Client: The site on this arsenate reductase from Campylobacterales features a methionine surrounded by lysines, and I have a 69-residue minibinder facing it.

The target sequence is MKLYGIINCGSVKKAMNFLDSRHIKYEFIDLKKQPPHIDKITSWVKKAGVDVVLNTKGMTYKKLSLAKENLTQEQKIQKMSEFPLLIKRPVIEYNENLIIGFDEIHYQNIFG

The starting binder is QDEEYDRFLDRVLSRFGRRIRREGADADRRAEIGREIVAQEAARHPDNDEIRENSGEVLEDLLEDFEDQ

Predicted structure:
């Protein structure tokens, strides 16, 4: 199981604490130090939808003024490859599934 | 997007940019400034759950994005 995020991000810390408290093993991958290749981002978007993967609540989305642009899915994927902070955190790859963001009820349903 | 949330982000970004240009010589000082500004701006929106719930991530994004420049 792989967990992508930023180590100091509150949602990532909550996810890691949830998994650790249940003794669930994962590999942490830092989105800034090991930015995902565009092919990986494309696969996430195909599985979950671009609006699920794209972080519109963060400062990077605001600084780039992306709300004013009518970007296509391909353009959004390109932006996320250039600016990994545009990716919602955490992203968990688990048994060919994607779990994006932290939601305690959703995590309880998945991980028990 | 919530218009109130967008105004929160605008004010944080604007204030942070101005203060770190004059006072943000090192990462510890920038983090202190960021925490102060995000807390002050979030307090202006006490009934906005989205701002409260995301303010920590806004701070982390703000600091990480600055370090990338």
């Amino acid at each position: 199981m792989k967990l992508y995020g930023i180590i100091n991000c509150g949602s990532v810390k909550k996810a890691m604490n949830f998994l650790d408290s249940r003794h669930i093993k994962y590999e942490f991958i830092d989105l800034k130090k090991q930015p995902p290749h565009i092919d990986k981002i494309t696969s996430w978007v195909k599985k979950a939808g671009v609006d699920v993967v794209l972080n519109t609540k963060g400062m990077t989305y605001k600084k780039l003024s992306l709300a004013k642009e009518n970007l296509t899915q391909e353009q959004k994927i390109q932006k996320m490859s250039e600016f990994p902070l545009l990716i919602k955190r955490p992203v968990i790859e688990y048994n060919e599934n994607l779990i994006i963001g932290f939601d305690e009820i959703h995590y309880q349903n998945i991980f028990g | 997007q919530d218009e109130e949330y967008d105004r929160f982000l605008d004010r944080v970004l604007s204030r942070f940019g101005r203060r770190i240009r004059r006072e943000g010589a090192d990462a510890d000082r920038r983090a202190e400034i960021g925490r102060e500004i995000v807390a002050q701006e979030a307090a202006r929106h006490p009934d906005n759950d989205e701002i409260r719930e995301n303010s920590g991530e806004v701070l982390e994004d703000l600091l990480e994005d600055f370090e990338d420049q």

How do they meet?

Consultant: Every structure and outcome here is a prediction from modelled complexes, with nothing measured. Target Met59 lies against Val12 and Leu13 of binder helix 1, and Asp61 and Leu62 of helix 3. Around it, binder acids pair with target Lys32, Lys57, Lys62 and Arg89. Each round mutates the best design so far, the incumbent.

Client: Does G17V favour binding or disfavour it?

Consultant: Neither, the predictions suggest. At this helix 1 position, neither glycine nor valine keeps in contact with the target. The starting design stays the incumbent.

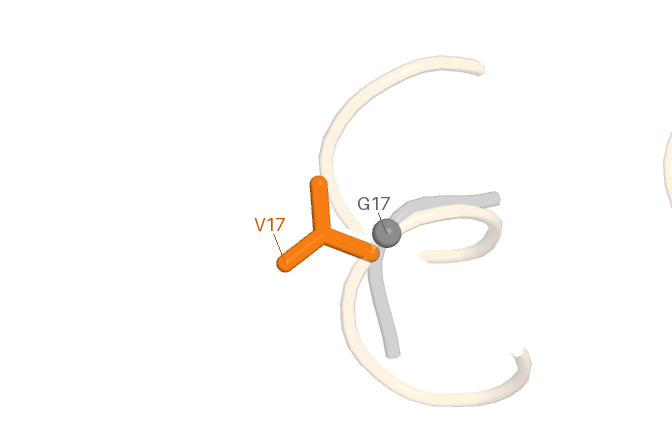
G17V, with no target residue near enough to draw; close-ups show old side chains in gray, new ones in orange and target residues in blue. Here and below, any dashes link polar atoms that lie close in one sampled model; some don't hold up in repeat predictions, and the text doesn't count them.

Client: Does Y5D/E64Q make a better or a worse binder?

Consultant: A worse one, as modelled. Binder Tyr5, in helix 1, rests against target Lys57 and hydrogen-bonds to its backbone, while Glu64, in helix 3, pairs with target Lys32. The variant loses both ring and ion pair, but cannot be placed reliably, so the blame remains undivided.

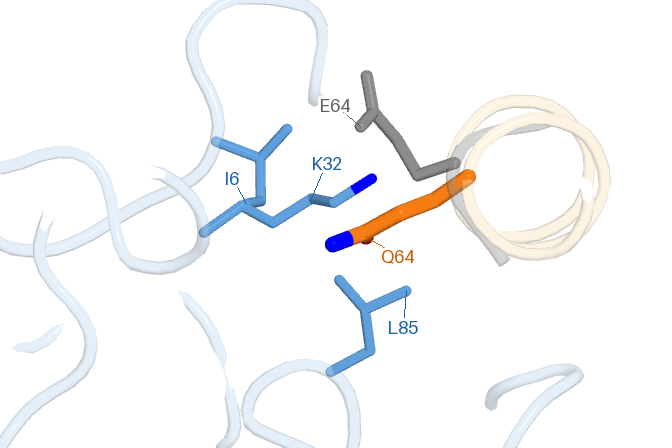
E64Q overlaid on the earlier pose, with target Ile6, Lys32 and Leu85.

Client: Suppose Q1E/Y5F/E50Q goes in. What happens to binding?

Consultant: It is expected to weaken. The binder's terminal Gln1 has no lasting contact, but Tyr5 loses its hydroxyl and Glu50, in helix 3, its charge, both beside target Lys57. Either might matter; the variant's pose is too uncertain to tell.

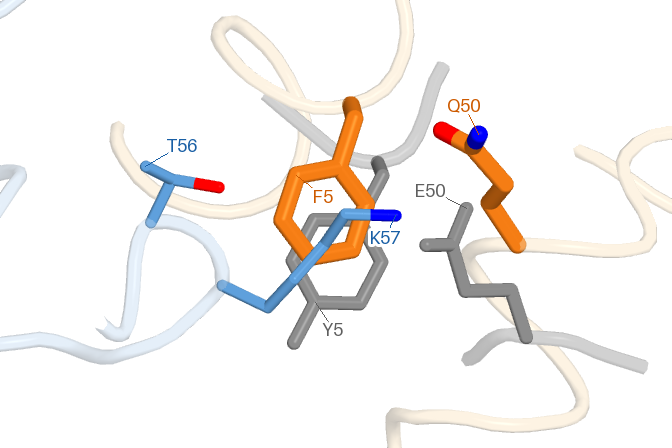
Y5F/E50Q with target Thr56 and Lys57.

Client: In what direction, if any, does E50D/E64F move binding?

Consultant: Predicted binding stays put. Binder Asp50 keeps the salt bridge to target Lys57. Phe64 gives up its bridge but still lies against target Lys32 and Leu85, so nonpolar contact may suffice there. Neither mutation is kept.

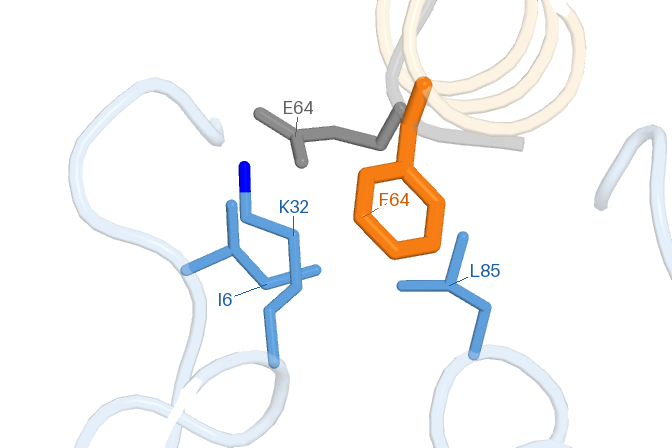
E64F with target Ile6, Lys32 and Leu85.

Client: Is G56E/D65L favourable or unfavourable?

Consultant: Favourable, by prediction, and it becomes the incumbent. In helix 3, Leu65 trades aspartate's hydrogen bond to target Thr60 for packing against Met59 and Thr60, plausibly extending the hydrophobic patch. Position 56 holds no contact before or after. Elsewhere, binder Glu60 and Asp61 gain hydrogen bonds to the target's Gly10 backbone and Thr60 respectively, and binder Glu67 pairs with Lys32. Neither mutation can claim the gain alone.

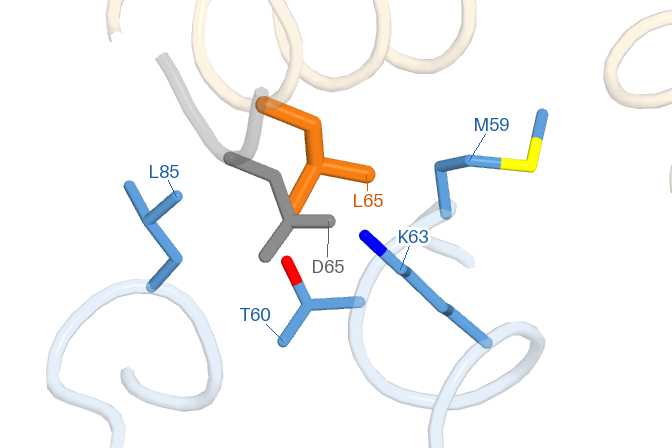
D65L with target Met59, Thr60, Lys63 and Leu85.

Client: Is the binder better or worse with N54A/E64K?

Consultant: It is computed to be comparable, so the incumbent stands. In helix 3, Ala54 drops a glancing contact with target Lys57. Lys64 still touches target Ile6 but leaves Leu85 and Lys32, and binder Asp61 loses hydrogen bonds. The contacts don't explain why this costs so little.

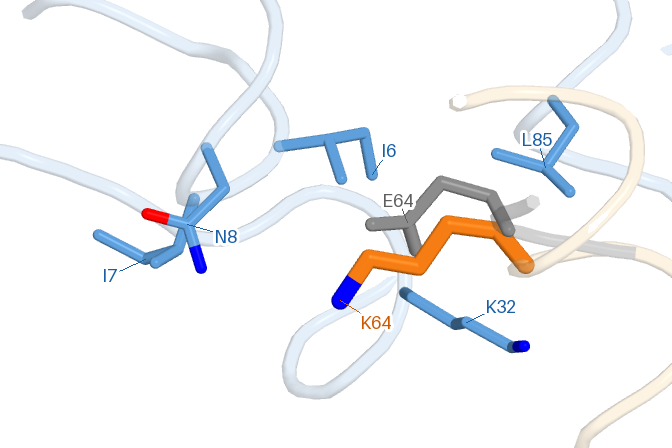
E64K with target Ile6, Asn8, Lys32 and Leu85.

Client: What if E53R/N54Q is introduced?

Consultant: Binding is predicted to improve, and both helix 3 mutations carry forward. The longer Gln54 settles against target Lys57, which asparagine only grazes, although binder Leu65 loses touch with target Thr60. Position 53 has no stable partner either way. Glutamine's reach may help, but its effect isn't isolated.

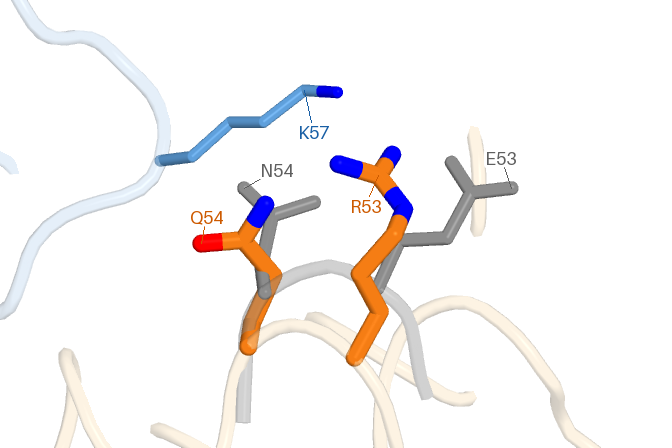
E53R/N54Q with target Lys57.

Client: Which way does L9F/V58Y/E64L move binding?

Consultant: Downward, in the model. Phe9, in helix 1, spreads from target Lys62 onto Lys57, Gly58 and Met59, and Tyr58, in helix 3, presses on Met59, which valine only brushes. Yet Leu64 cannot form the salt bridge to target Lys32, and binder Tyr5 and Glu60 lose their hydrogen bonds to the target backbone. The added bulk may displace useful polar contacts.

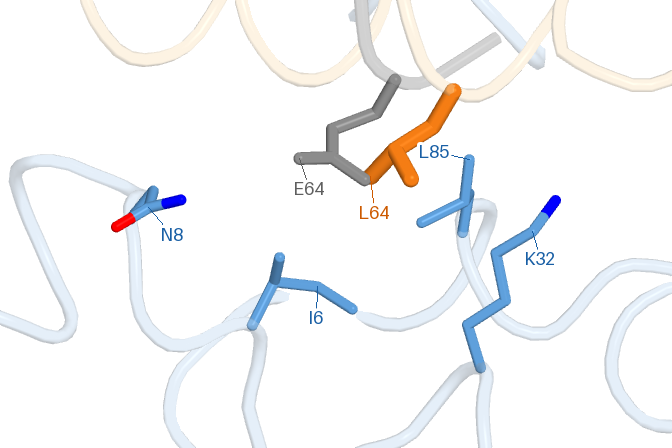
E64L with target Ile6, Asn8, Lys32 and Leu85.

Client: Does L9Y/E57H favour binding or disfavour it?

Consultant: It strongly disfavours predicted binding. In the incumbent, Leu9 touches target Lys62, and Glu57, in helix 3, hydrogen-bonds to target Ser11. No dependable pose emerges for the variant, so crowding by the tyrosine ring is only a guess.

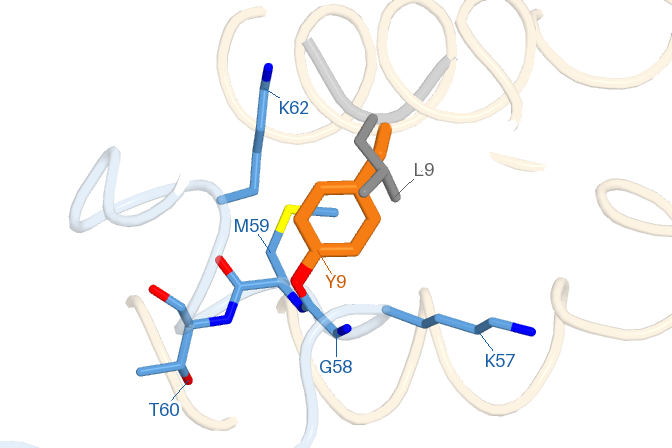
L9Y overlaid on the earlier pose, with target Lys57, Gly58, Met59, Thr60 and Lys62.

Client: Would you judge E64Y/L65E a better or a worse binder?

Consultant: Worse, as computed. Tyr64 lies against target Ile6, Lys32 and Leu85 but forfeits the polar links to Lys32. Glu65 bonds to target Thr60 and Lys63 while abandoning Met59. New polar bonds may not repay the loss of leucine's hydrophobic cover, though either mutation could be responsible.

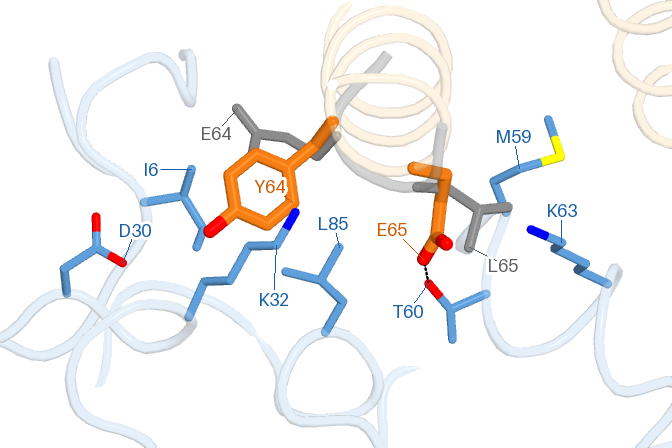
E64Y/L65E with target Ile6, Lys32, Met59, Thr60, Lys63 and Leu85.

Client: Suppose the mutation is E60D. What follows?

Consultant: Modelled binding improves, giving a new incumbent. Asp60, in helix 3, keeps glutamate's contact with target Cys9 and its hydrogen bond to the Gly10 backbone. A shorter side chain may pay less to be held still. Meanwhile, binder Glu56 gains a salt bridge to target Lys14, and binder Leu65 slips off Met59.

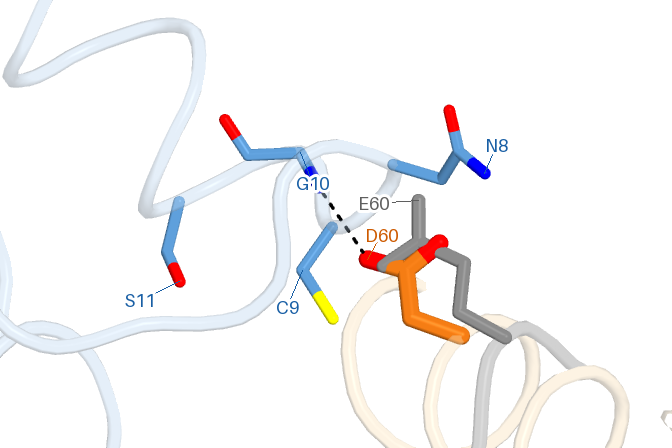
E60D with target Asn8, Cys9, Gly10 and Ser11.

Client: Where does E56Q/L62F take binding?

Consultant: Far downward, by prediction. Neutral Gln56 loses the bridge to target Lys14. Phe62 meets target Met59 as leucine does, but binder Asp61 stops packing there and Glu67 parts from target Lys32. Lost charge, extra bulk or both could be at fault.

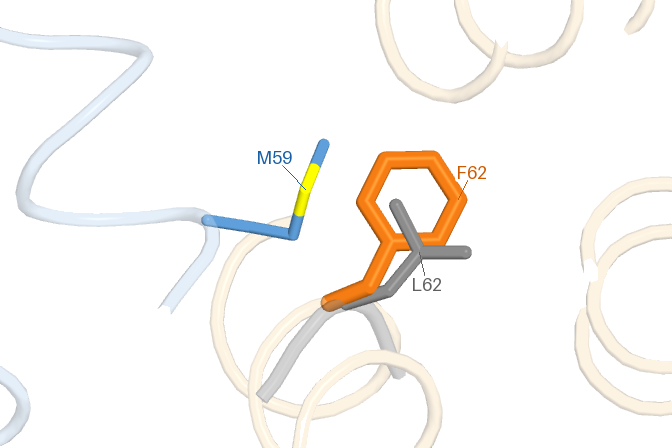
L62F with target Met59.

Client: Does Y5L/L9R/E64R help or hinder?

Consultant: It is predicted to hinder binding severely. It removes the binder's ring beside target Lys57, its leucine against Met59 and Lys62, and its acid beside Lys32. Arginines near those lysines could be repelled, but the variant has no trustworthy placement to show it.

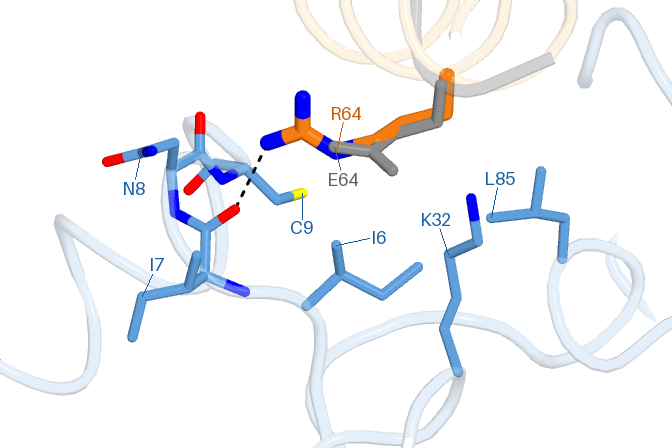
E64R with target Ile6, Cys9, Lys32 and Leu85.

Client: Is L13F/L62W a better or a worse binder?

Consultant: Much worse, in the model. Both rings reach target Met59, as the leucines do, but Phe13 loses target Lys63. Binder Val12 comes away from Met59, and the Glu67 salt bridge breaks. The space around the methionine seems better fitted to leucines.

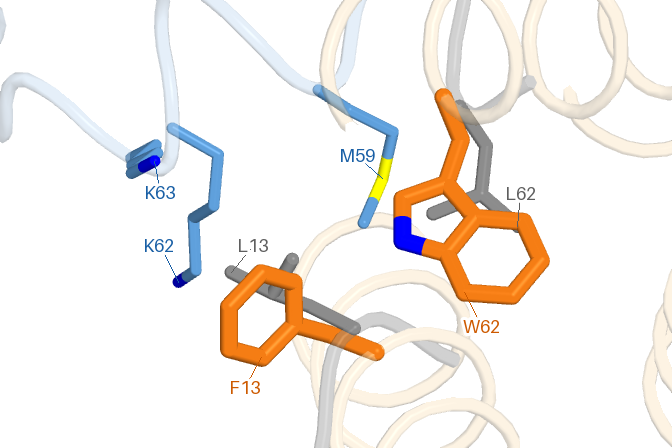
L13F/L62W with target Met59, Lys62 and Lys63.

Client: What would happen with V12I/E57Y/D61N?

Consultant: Binding is expected to weaken sharply. Ile12 still touches target Met59, and position 57 only skims the target before and after. Asn61 keeps the hydrogen bonds to target Met59 and Thr60 but loses the salt bridge to Arg89, and binder Glu64 switches from Lys32 to that arginine. The missing charge is a plausible cause, though not an isolated one.

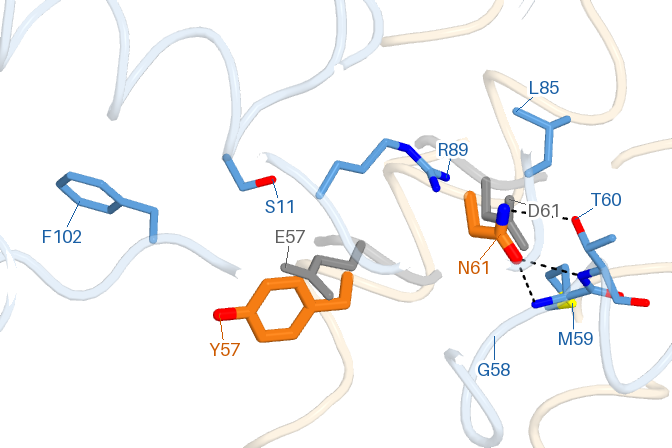
E57Y/D61N with target Ser11, Met59, Thr60, Arg89 and Phe102.

Client: In what direction, if any, does D10E/R30K/H45N move binding?

Consultant: Upward, as computed, and all three join the incumbent. Glu10, in helix 1, stays against target Lys62 without aspartate's salt bridge, and binder Leu65 regains target Met59. Position 30, in helix 2, and position 45, in a loop, have no persistent target contacts. The contacts don't clearly explain the gain.

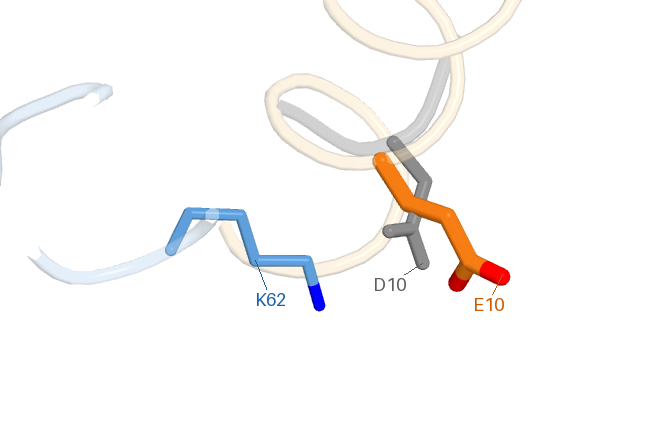
D10E with target Lys62.

Client: Does E50K/L65K favour binding or disfavour it?

Consultant: It heavily disfavours predicted binding. Binder Glu50 only brushes target Lys57, while Leu65 lies against target Met59 and Lys63. Both mutations put positive charge near target lysines, and one removes hydrophobic cover. Repulsion and lost packing are plausible, but the variant's pose is too uncertain to confirm either.

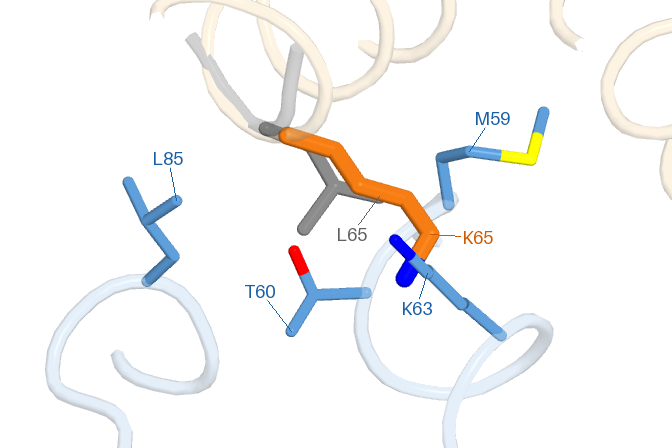
L65K overlaid on the earlier pose, with target Met59, Thr60, Lys63 and Leu85.

Client: Does E10N make a better or a worse binder?

Consultant: A worse one, as modelled, and it is dropped. Asn10 stays against target Lys62 and even adds a hydrogen bond. Both aspartate and glutamate serve in incumbents here, which suggests that negative charge near this lysine helps even without a direct salt bridge.

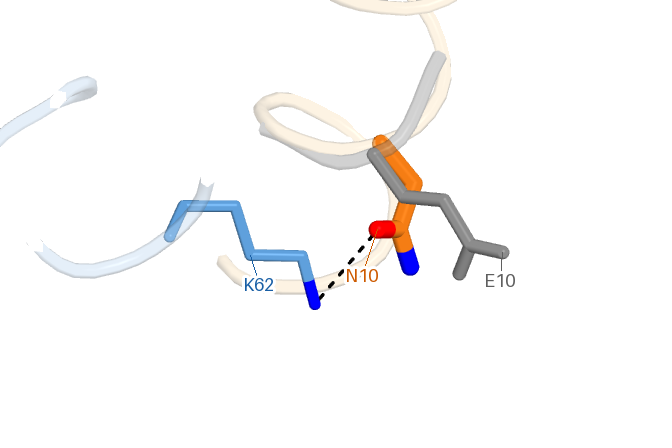
E10N with target Lys62.

Client: Which design is best overall?

Consultant: The incumbent carrying D10E/R30K/H45N/E53R/N54Q/G56E/E60D/D65L. It is predicted to bind far better than the start, with a confidently modelled interface.

Its sequence is QDEEYDRFLERVLSRFGRRIRREGADADRKAEIGREIVAQEAARNPDNDEIRRQSEEVLDDLLELFEDQ

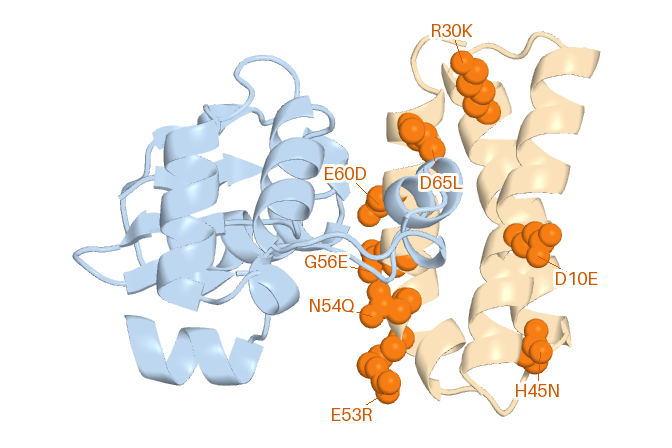
The final complex, with the target pale blue, the binder pale orange and the side chains that differ from the start as orange spheres.

Client: What does this target want from a binder?

Consultant: The predictions favour aliphatic side chains around target Met59, supplied by binder Leu9, Val12, Leu13, Leu62 and Leu65, and acids bordering that patch. Binder Asp61 bonds to target Met59, Thr60 and Arg89, and at binder position 60, aspartate outperforms glutamate beside target Cys9 and Gly10. Binder Asp6 and Glu10 face target Lys62, Glu56 meets target Lys14, and Glu64 and Glu67 pair with target Lys32, though position 64 tolerates some substitution. Binder Tyr5 and Gln54 rest against target Lys57.

The predictions discourage aromatic rings at binder positions 9, 13 and 62, charge at 65, and neutralising the acids at 10, 56 and 61. Of those warnings, only the one at position 10 rests on a single mutation; the others are inferred from combinations.